Biochemist: The target is the CRISPR system Cms protein Csm2 from Holdemanella.

Target sequence: MEQRKNYTGHGHRTNNHSSQNIEQEIHKIEKPLHIYYADKSKLFLPDGEAYKIAVSFKGITTHQLRKILNQVKLCRQELGNKDANFDDVRNRLFMLLPLSAYNGGREPKLKKIYRFLVEHLNENSITCAKDIEVFDELFTSIVAYHKC

Starting minibinder: DEGLSPGEREAREEAEEMRRIRILARHMGALLLKMFENLVRRVAAAPSRDQARRYVERFLMPAGQQLQLFDEAVTQ

All structures and binding effects here are computed, and would take experiments to confirm.

The first candidate combines M35H and R58N in the binder. What happens?

Structural biologist: M35 rests against target D88, N91 and R92, while R58 forms a salt bridge with target E78 and touches N81 and D83. Predicted affinity falls steeply, and no reliable pose emerges. Losing a flexible hydrophobic side chain or the charge pair could be responsible; the two cannot be separated.

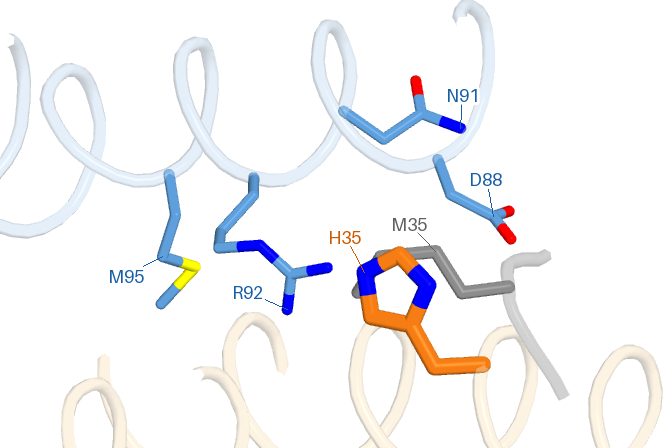
Binder M35H, with the old side chain gray, the new one orange, and target D88, N91, R92 and M95 blue. In every panel, a dashed line is a polar contact in that particular model; the text counts only contacts that most of the models share.

Biochemist: What about L32W, again on the starting design?

Structural biologist: Binder L32 touches target M95. The substitution is predicted to be severely damaging. The binder cannot be placed with confidence, perhaps because the indole needs more room than leucine leaves.

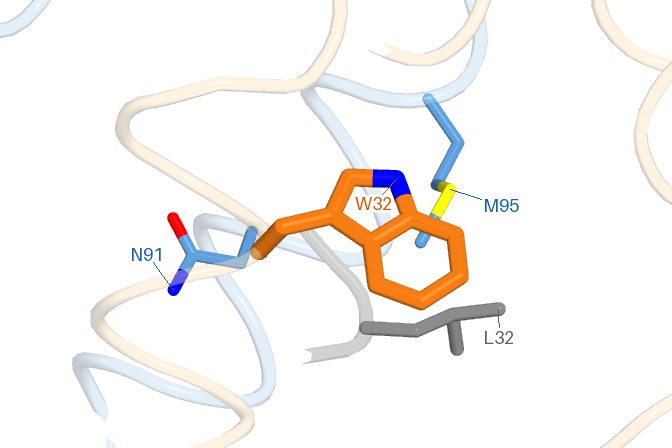
Binder L32W laid onto the earlier pose, beside target N91 and M95.

Biochemist: And E17F?

Structural biologist: Binder E17 lies against target Y102, hydrogen-bonds to it and forms a salt bridge with R106. Phenylalanine is predicted to destabilize the complex greatly. There is no dependable pose to inspect, but a wholly nonpolar ring may suit this polar spot poorly.

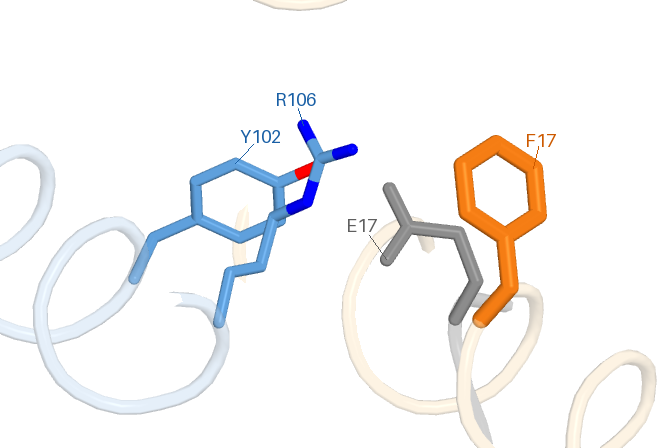
Binder E17F laid onto the earlier pose, near target Y102 and R106.

Biochemist: On the second helix, what does A73I do?

Structural biologist: Binder A73 contacts target Y102. Isoleucine is predicted to be tolerated, without benefit. It meets target K67 and L99 instead, while binder Q66 trades target M95 for hydrogen bonds to R92. Gains and losses may cancel, and the starting design remains the running best.

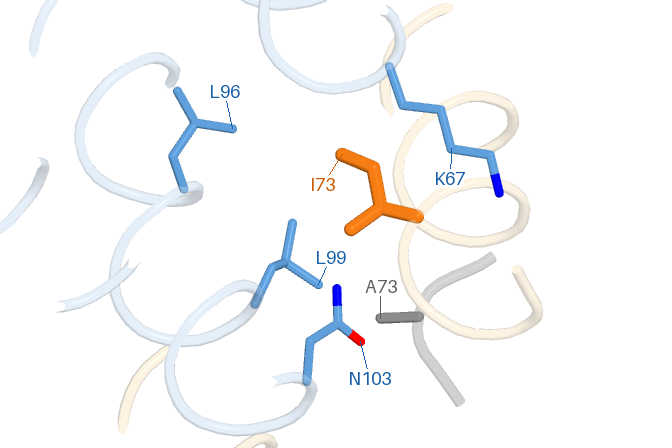
Binder A73I with target K67, L96, L99 and N103, the old binder laid onto the new pose.

Biochemist: How do L31Q and Q66T fare together?

Structural biologist: Binder L31 sits against target N91, F94 and M95, and binder Q66 also touches M95. Predicted affinity falls. Q31 exchanges target F94 for R92, which T66 only grazes, and neighbouring binder residues M28, L32 and M35 each lose some packing. Poorer hydrophobic coverage is a plausible cause, though neither substitution can be blamed alone.

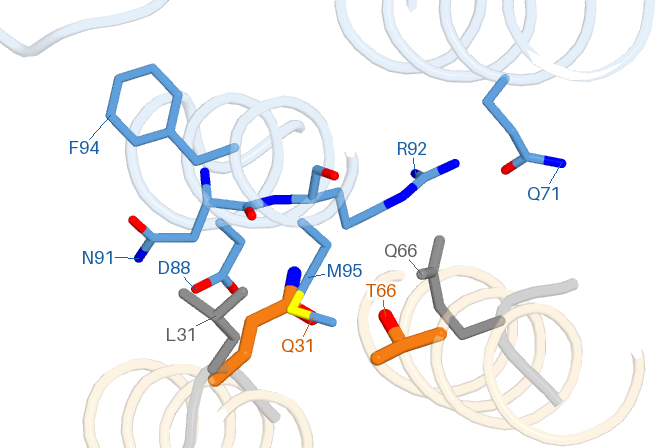
Binder L31Q and Q66T among target Q71, D88, N91, R92, F94 and M95.

Biochemist: What about R20V with Q66L?

Structural biologist: Binder R20 stretches over target Y102, G105 and R106, despite sharing the charge of R106; binder Q66 meets target M95. The pair is predicted to be highly damaging, with no trustworthy pose. Valine may lack the necessary reach, or leucine may fit poorly at 66.

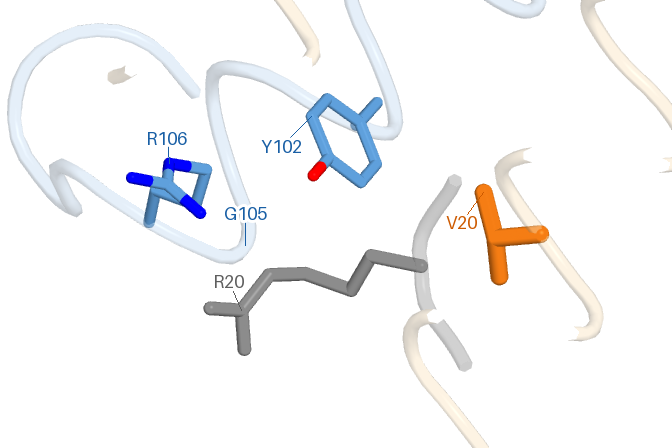
Binder R20V beside target Y102, G105 and R106.

Biochemist: What happens with P62L?

Structural biologist: P62, within the binder's second helix, touches target R92. Leucine is predicted to stabilize the complex, and this candidate becomes the running best. L62 reaches target E78, while binder H27 gains contact with target M95 and binder R54 with target D83. Replacing proline restores a backbone NH, which probably regularizes the helix, and leucine offers more surface for packing.

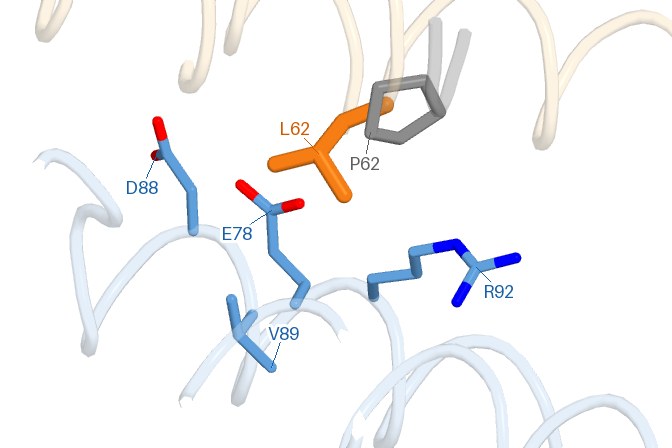
Binder P62L with target E78, D88, V89 and R92.

Biochemist: With L62 carried forward, what does L24W do?

Structural biologist: Binder L24 nestles against target P98, L99 and Y102. Predicted affinity is about unchanged, so leucine stays. Tryptophan keeps only P98, while binder L31 picks up target F94 and P98. The extra bulk seems to redistribute packing without improving it.

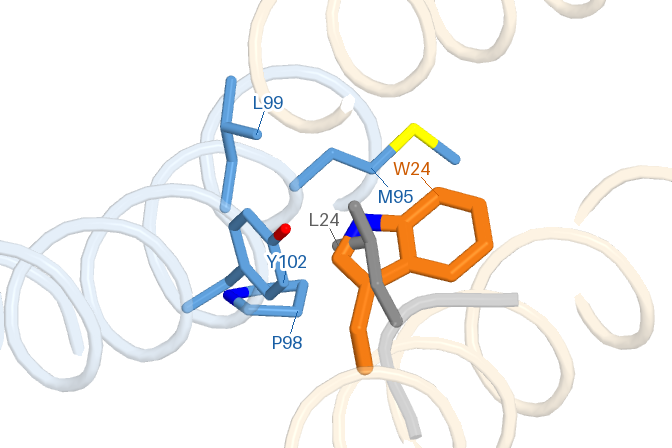
Binder L24W with target M95, P98, L99 and Y102.

Biochemist: And L31Y?

Structural biologist: In the running best, L31 contacts target N91, R92 and M95. Tyrosine is predicted to be tolerated, but is not adopted. It retains those partners and hydrogen-bonds to the backbone of target D88. That bond may merely repay the cost of taking the hydroxyl out of water.

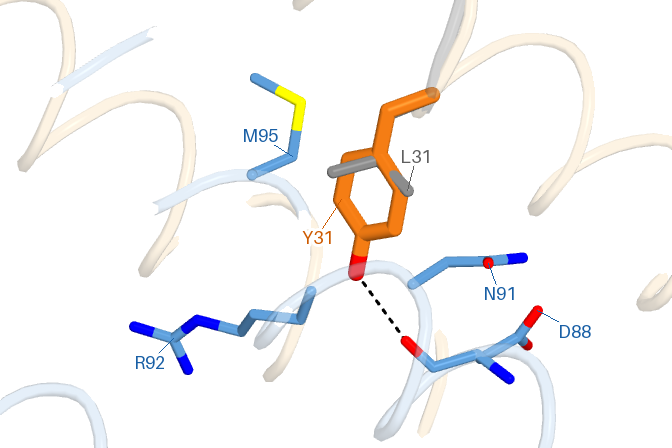
Binder L31Y near target D88, N91, R92 and M95.

Biochemist: How does R54H compare?

Structural biologist: Binder R54 forms a salt bridge with target D83, in a loop that also carries the positive K82. Histidine is predicted to destabilize the complex. It still touches D83 and hydrogen-bonds to it, but the salt bridge is gone, and binder R58 loses its D83 contact. This aspartate apparently prefers a long, positively charged partner.

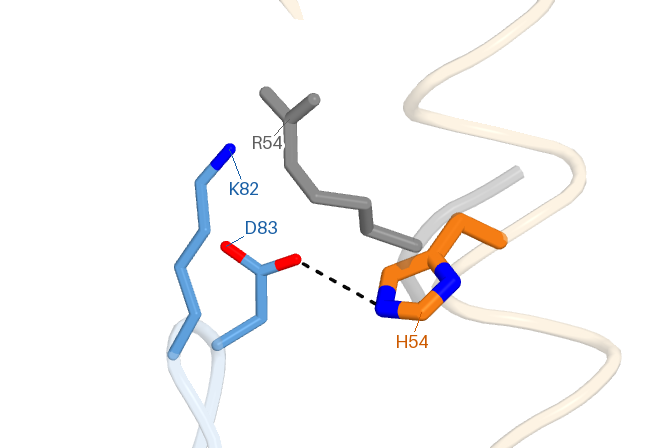
Binder R54H beside target K82 and D83.

Biochemist: What about R54Y together with Q65Y?

Structural biologist: Binder R54 pairs with target D83, and binder Q65 lies against target R92 and hydrogen-bonds to it. Predicted affinity falls sharply. Y54 only brushes target N81, while Y65 turns to target Q71 and L74 and bonds to the K67 backbone. The lost salt bridge probably contributes, as with histidine, but leaving R92 may also cost something.

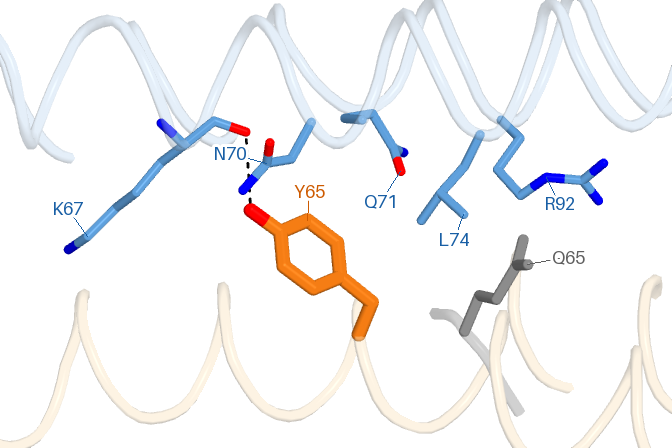
Binder Q65Y with target K67, N70, Q71, L74 and R92.

Biochemist: What does E17Q do?

Structural biologist: Binder E17 still has its hydrogen bond to target Y102 and salt bridge to R106. Glutamine is predicted to be tolerated, leaving the running best unchanged. It keeps the hydrogen bond and still touches R106, suggesting that the negative charge is dispensable.

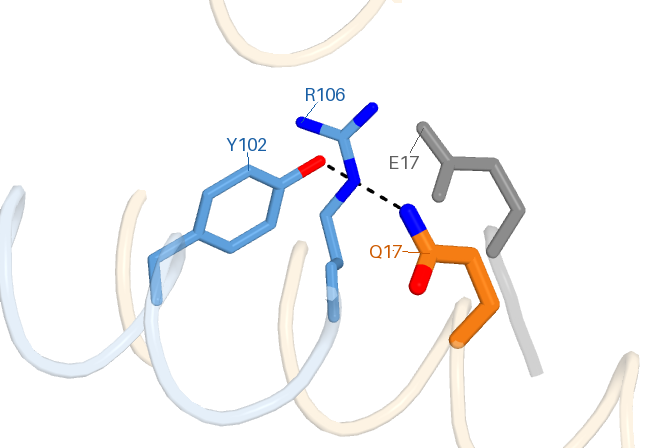
Binder E17Q next to target Y102 and R106.

Biochemist: And E17H with I23V?

Structural biologist: Binder E17 engages target Y102 and R106, whereas binder I23 has no consistent target partner. Predicted affinity holds level, and neither substitution is kept. H17 rests on both target residues without the hydrogen bond or salt bridge, and V23 stays out of contact. A polar ring thus seems acceptable at 17.

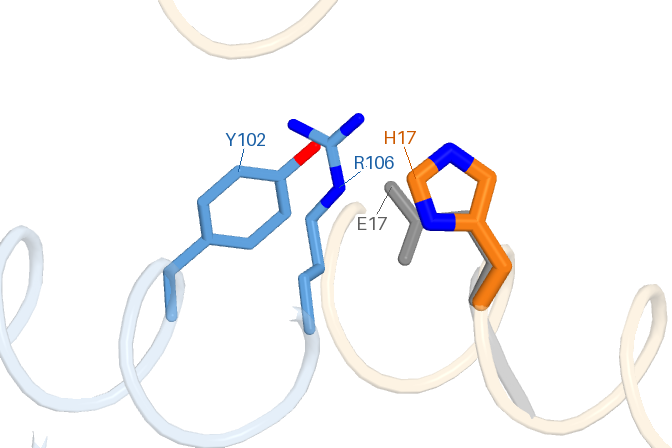
Binder E17H with target Y102 and R106, the old binder laid onto the new pose.

Biochemist: How about I21K plus R42M?

Structural biologist: Binder I21 leans on target Y102; binder R42 bonds to the backbone of target D83 and touches N85. The combination is predicted to be neutral and is not carried forward. K21 only skims Y102, and M42 hardly reaches D83. The original contacts may contribute little, or new packing between binder M35 and target R92 may compensate.

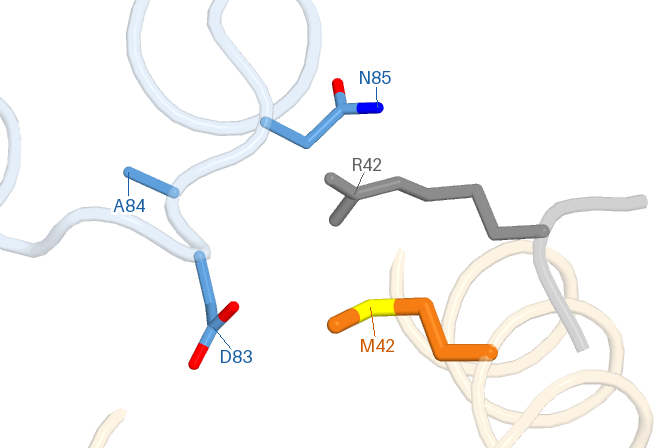
Binder R42M near target D83, A84 and N85.

Biochemist: What comes of E17R with L69M?

Structural biologist: Binder E17 pairs with target Y102 and R106, and binder L69 contacts target Q71 and L99. Predicted affinity barely moves, so the running best stands. R17 has no lasting target contact, while M69 keeps leucine's partners and adds target M95. Both substitutions could be harmless, or their effects could offset each other.

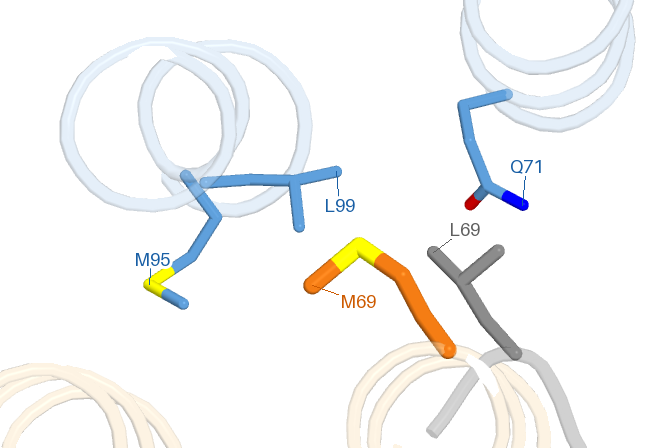
Binder L69M with target Q71, M95 and L99.

Biochemist: What about Q66G and A73S?

Structural biologist: Binder Q66 now hydrogen-bonds to target R92 and lies against R92 and M95. The backbone of binder A73 bonds to target Y102 and R106. This pair is predicted to be advantageous and joins L62 in the running best. G66 scarcely touches its old partners; S73 keeps the backbone bond to Y102 and also presses against it. Binder M28 regains target P98 and L99, and binder L31 regains target F94. Removing the side chain at 66 may let the first helix settle better, although this candidate cannot separate the two substitutions.

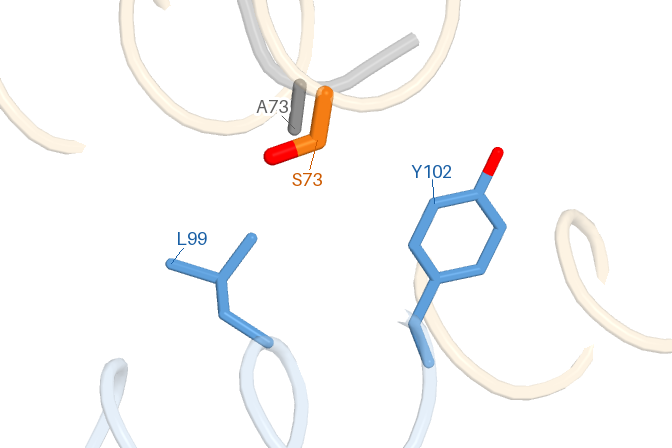
Binder A73S beside target L99 and Y102.

Biochemist: From there, what do E17R and S73A do?

Structural biologist: Binder E17 retains its links to target Y102 and R106, and binder S73 meets that same tyrosine. Both together are predicted to be tolerated, with no gain. R17 again loses steady contact, while A73 still touches Y102 without the backbone bond. Neither the glutamate nor the serine appears essential, though both stay.

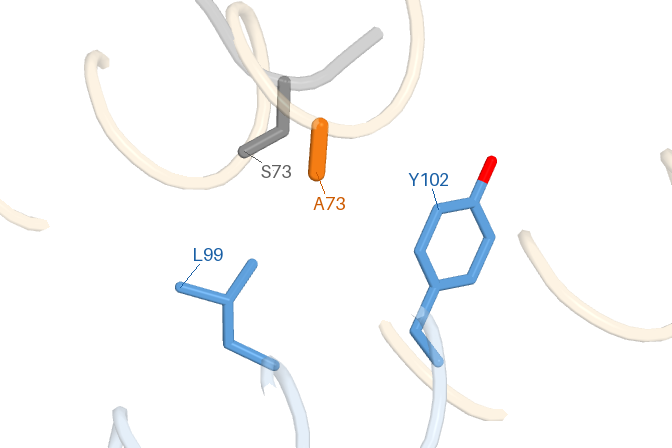
Binder S73A with target L99 and Y102.

Biochemist: And S73A paired with P6E?

Structural biologist: Binder S73 contacts target Y102, while P6, early in the binder's first helix, has no regular target partner. Predicted affinity is essentially the same, and the running best stands. E6 also makes no steady contact, and A73 keeps both the packing and the backbone bond. This hints that Q66G matters more than the serine hydroxyl in the earlier gain.

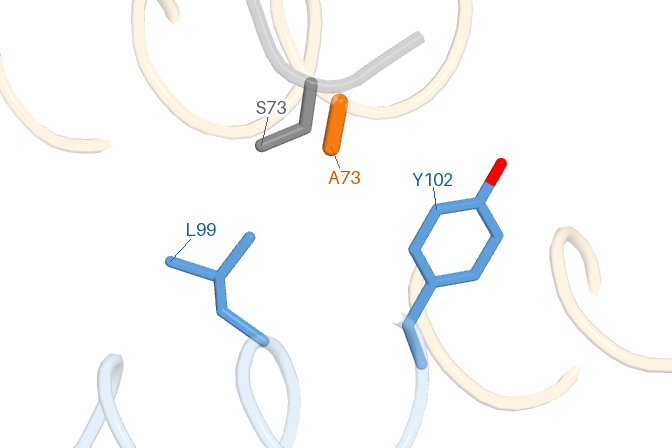
Binder S73A near target L99 and Y102.

Biochemist: What does V74L do?

Structural biologist: Binder V74 makes only glancing contact with target Y102. Leucine is predicted to neither stabilize nor destabilize the complex, and is not kept. Its contact is just as slight, probably because this position lies at the rim of the interface.

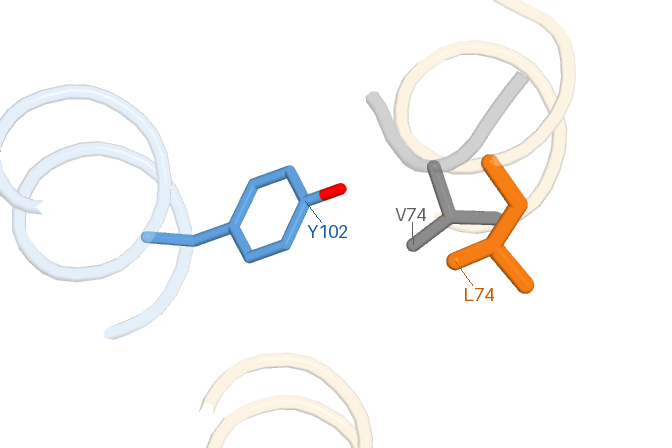
Binder V74L with target Y102, the old binder laid onto the new pose.

Biochemist: Which design is best overall?

Structural biologist: The one carrying P62L, Q66G and A73S. Its predicted affinity rises far above that of the starting design, and its interface is modelled with confidence.

Final sequence: DEGLSPGEREAREEAEEMRRIRILARHMGALLLKMFENLVRRVAAAPSRDQARRYVERFLMLAGQGLQLFDESVTQ

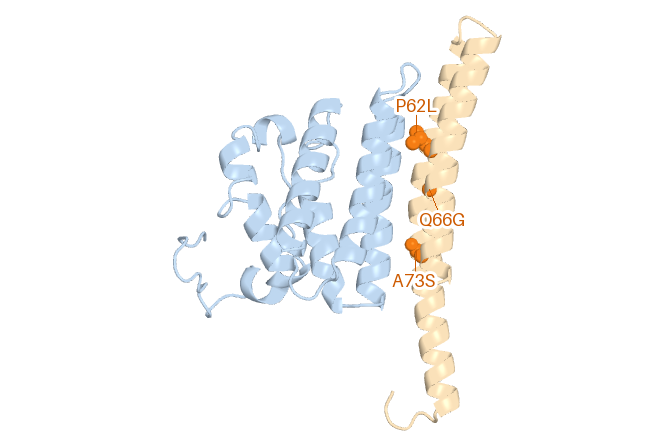
The whole final complex, with the target pale blue, the binder pale orange and the side chains that differ from the start as orange spheres.

Biochemist: So what does this target want from a binder?

Structural biologist: The predictions favor a hydrophobic face, made of binder L24, M28, L31, L32 and L69, over target F94, M95, P98, L99 and Y102. Binder R20 extends that face to target R106, and binder M35 to target D88 and N91. Beside it they favor positive charge, with binder R54 pairing with target D83 and, less certainly, binder R58 with target E78. Binder N38, Q51 and Q65 add hydrogen bonds. On the binder's second helix, leucine is favored over proline at 62, as is glycine at 66 alongside serine or alanine at 73.

Binder position 17 accepts varied polar side chains, while aromatics at 24 or 31 bring no predicted gain. The predictions argue against tryptophan at 32, phenylalanine at 17 and histidine at 54. They also disfavor M35H with R58N, L31Q with Q66T, R20V with Q66L, and R54Y with Q65Y, although those warnings apply to the pairs rather than to each substitution alone.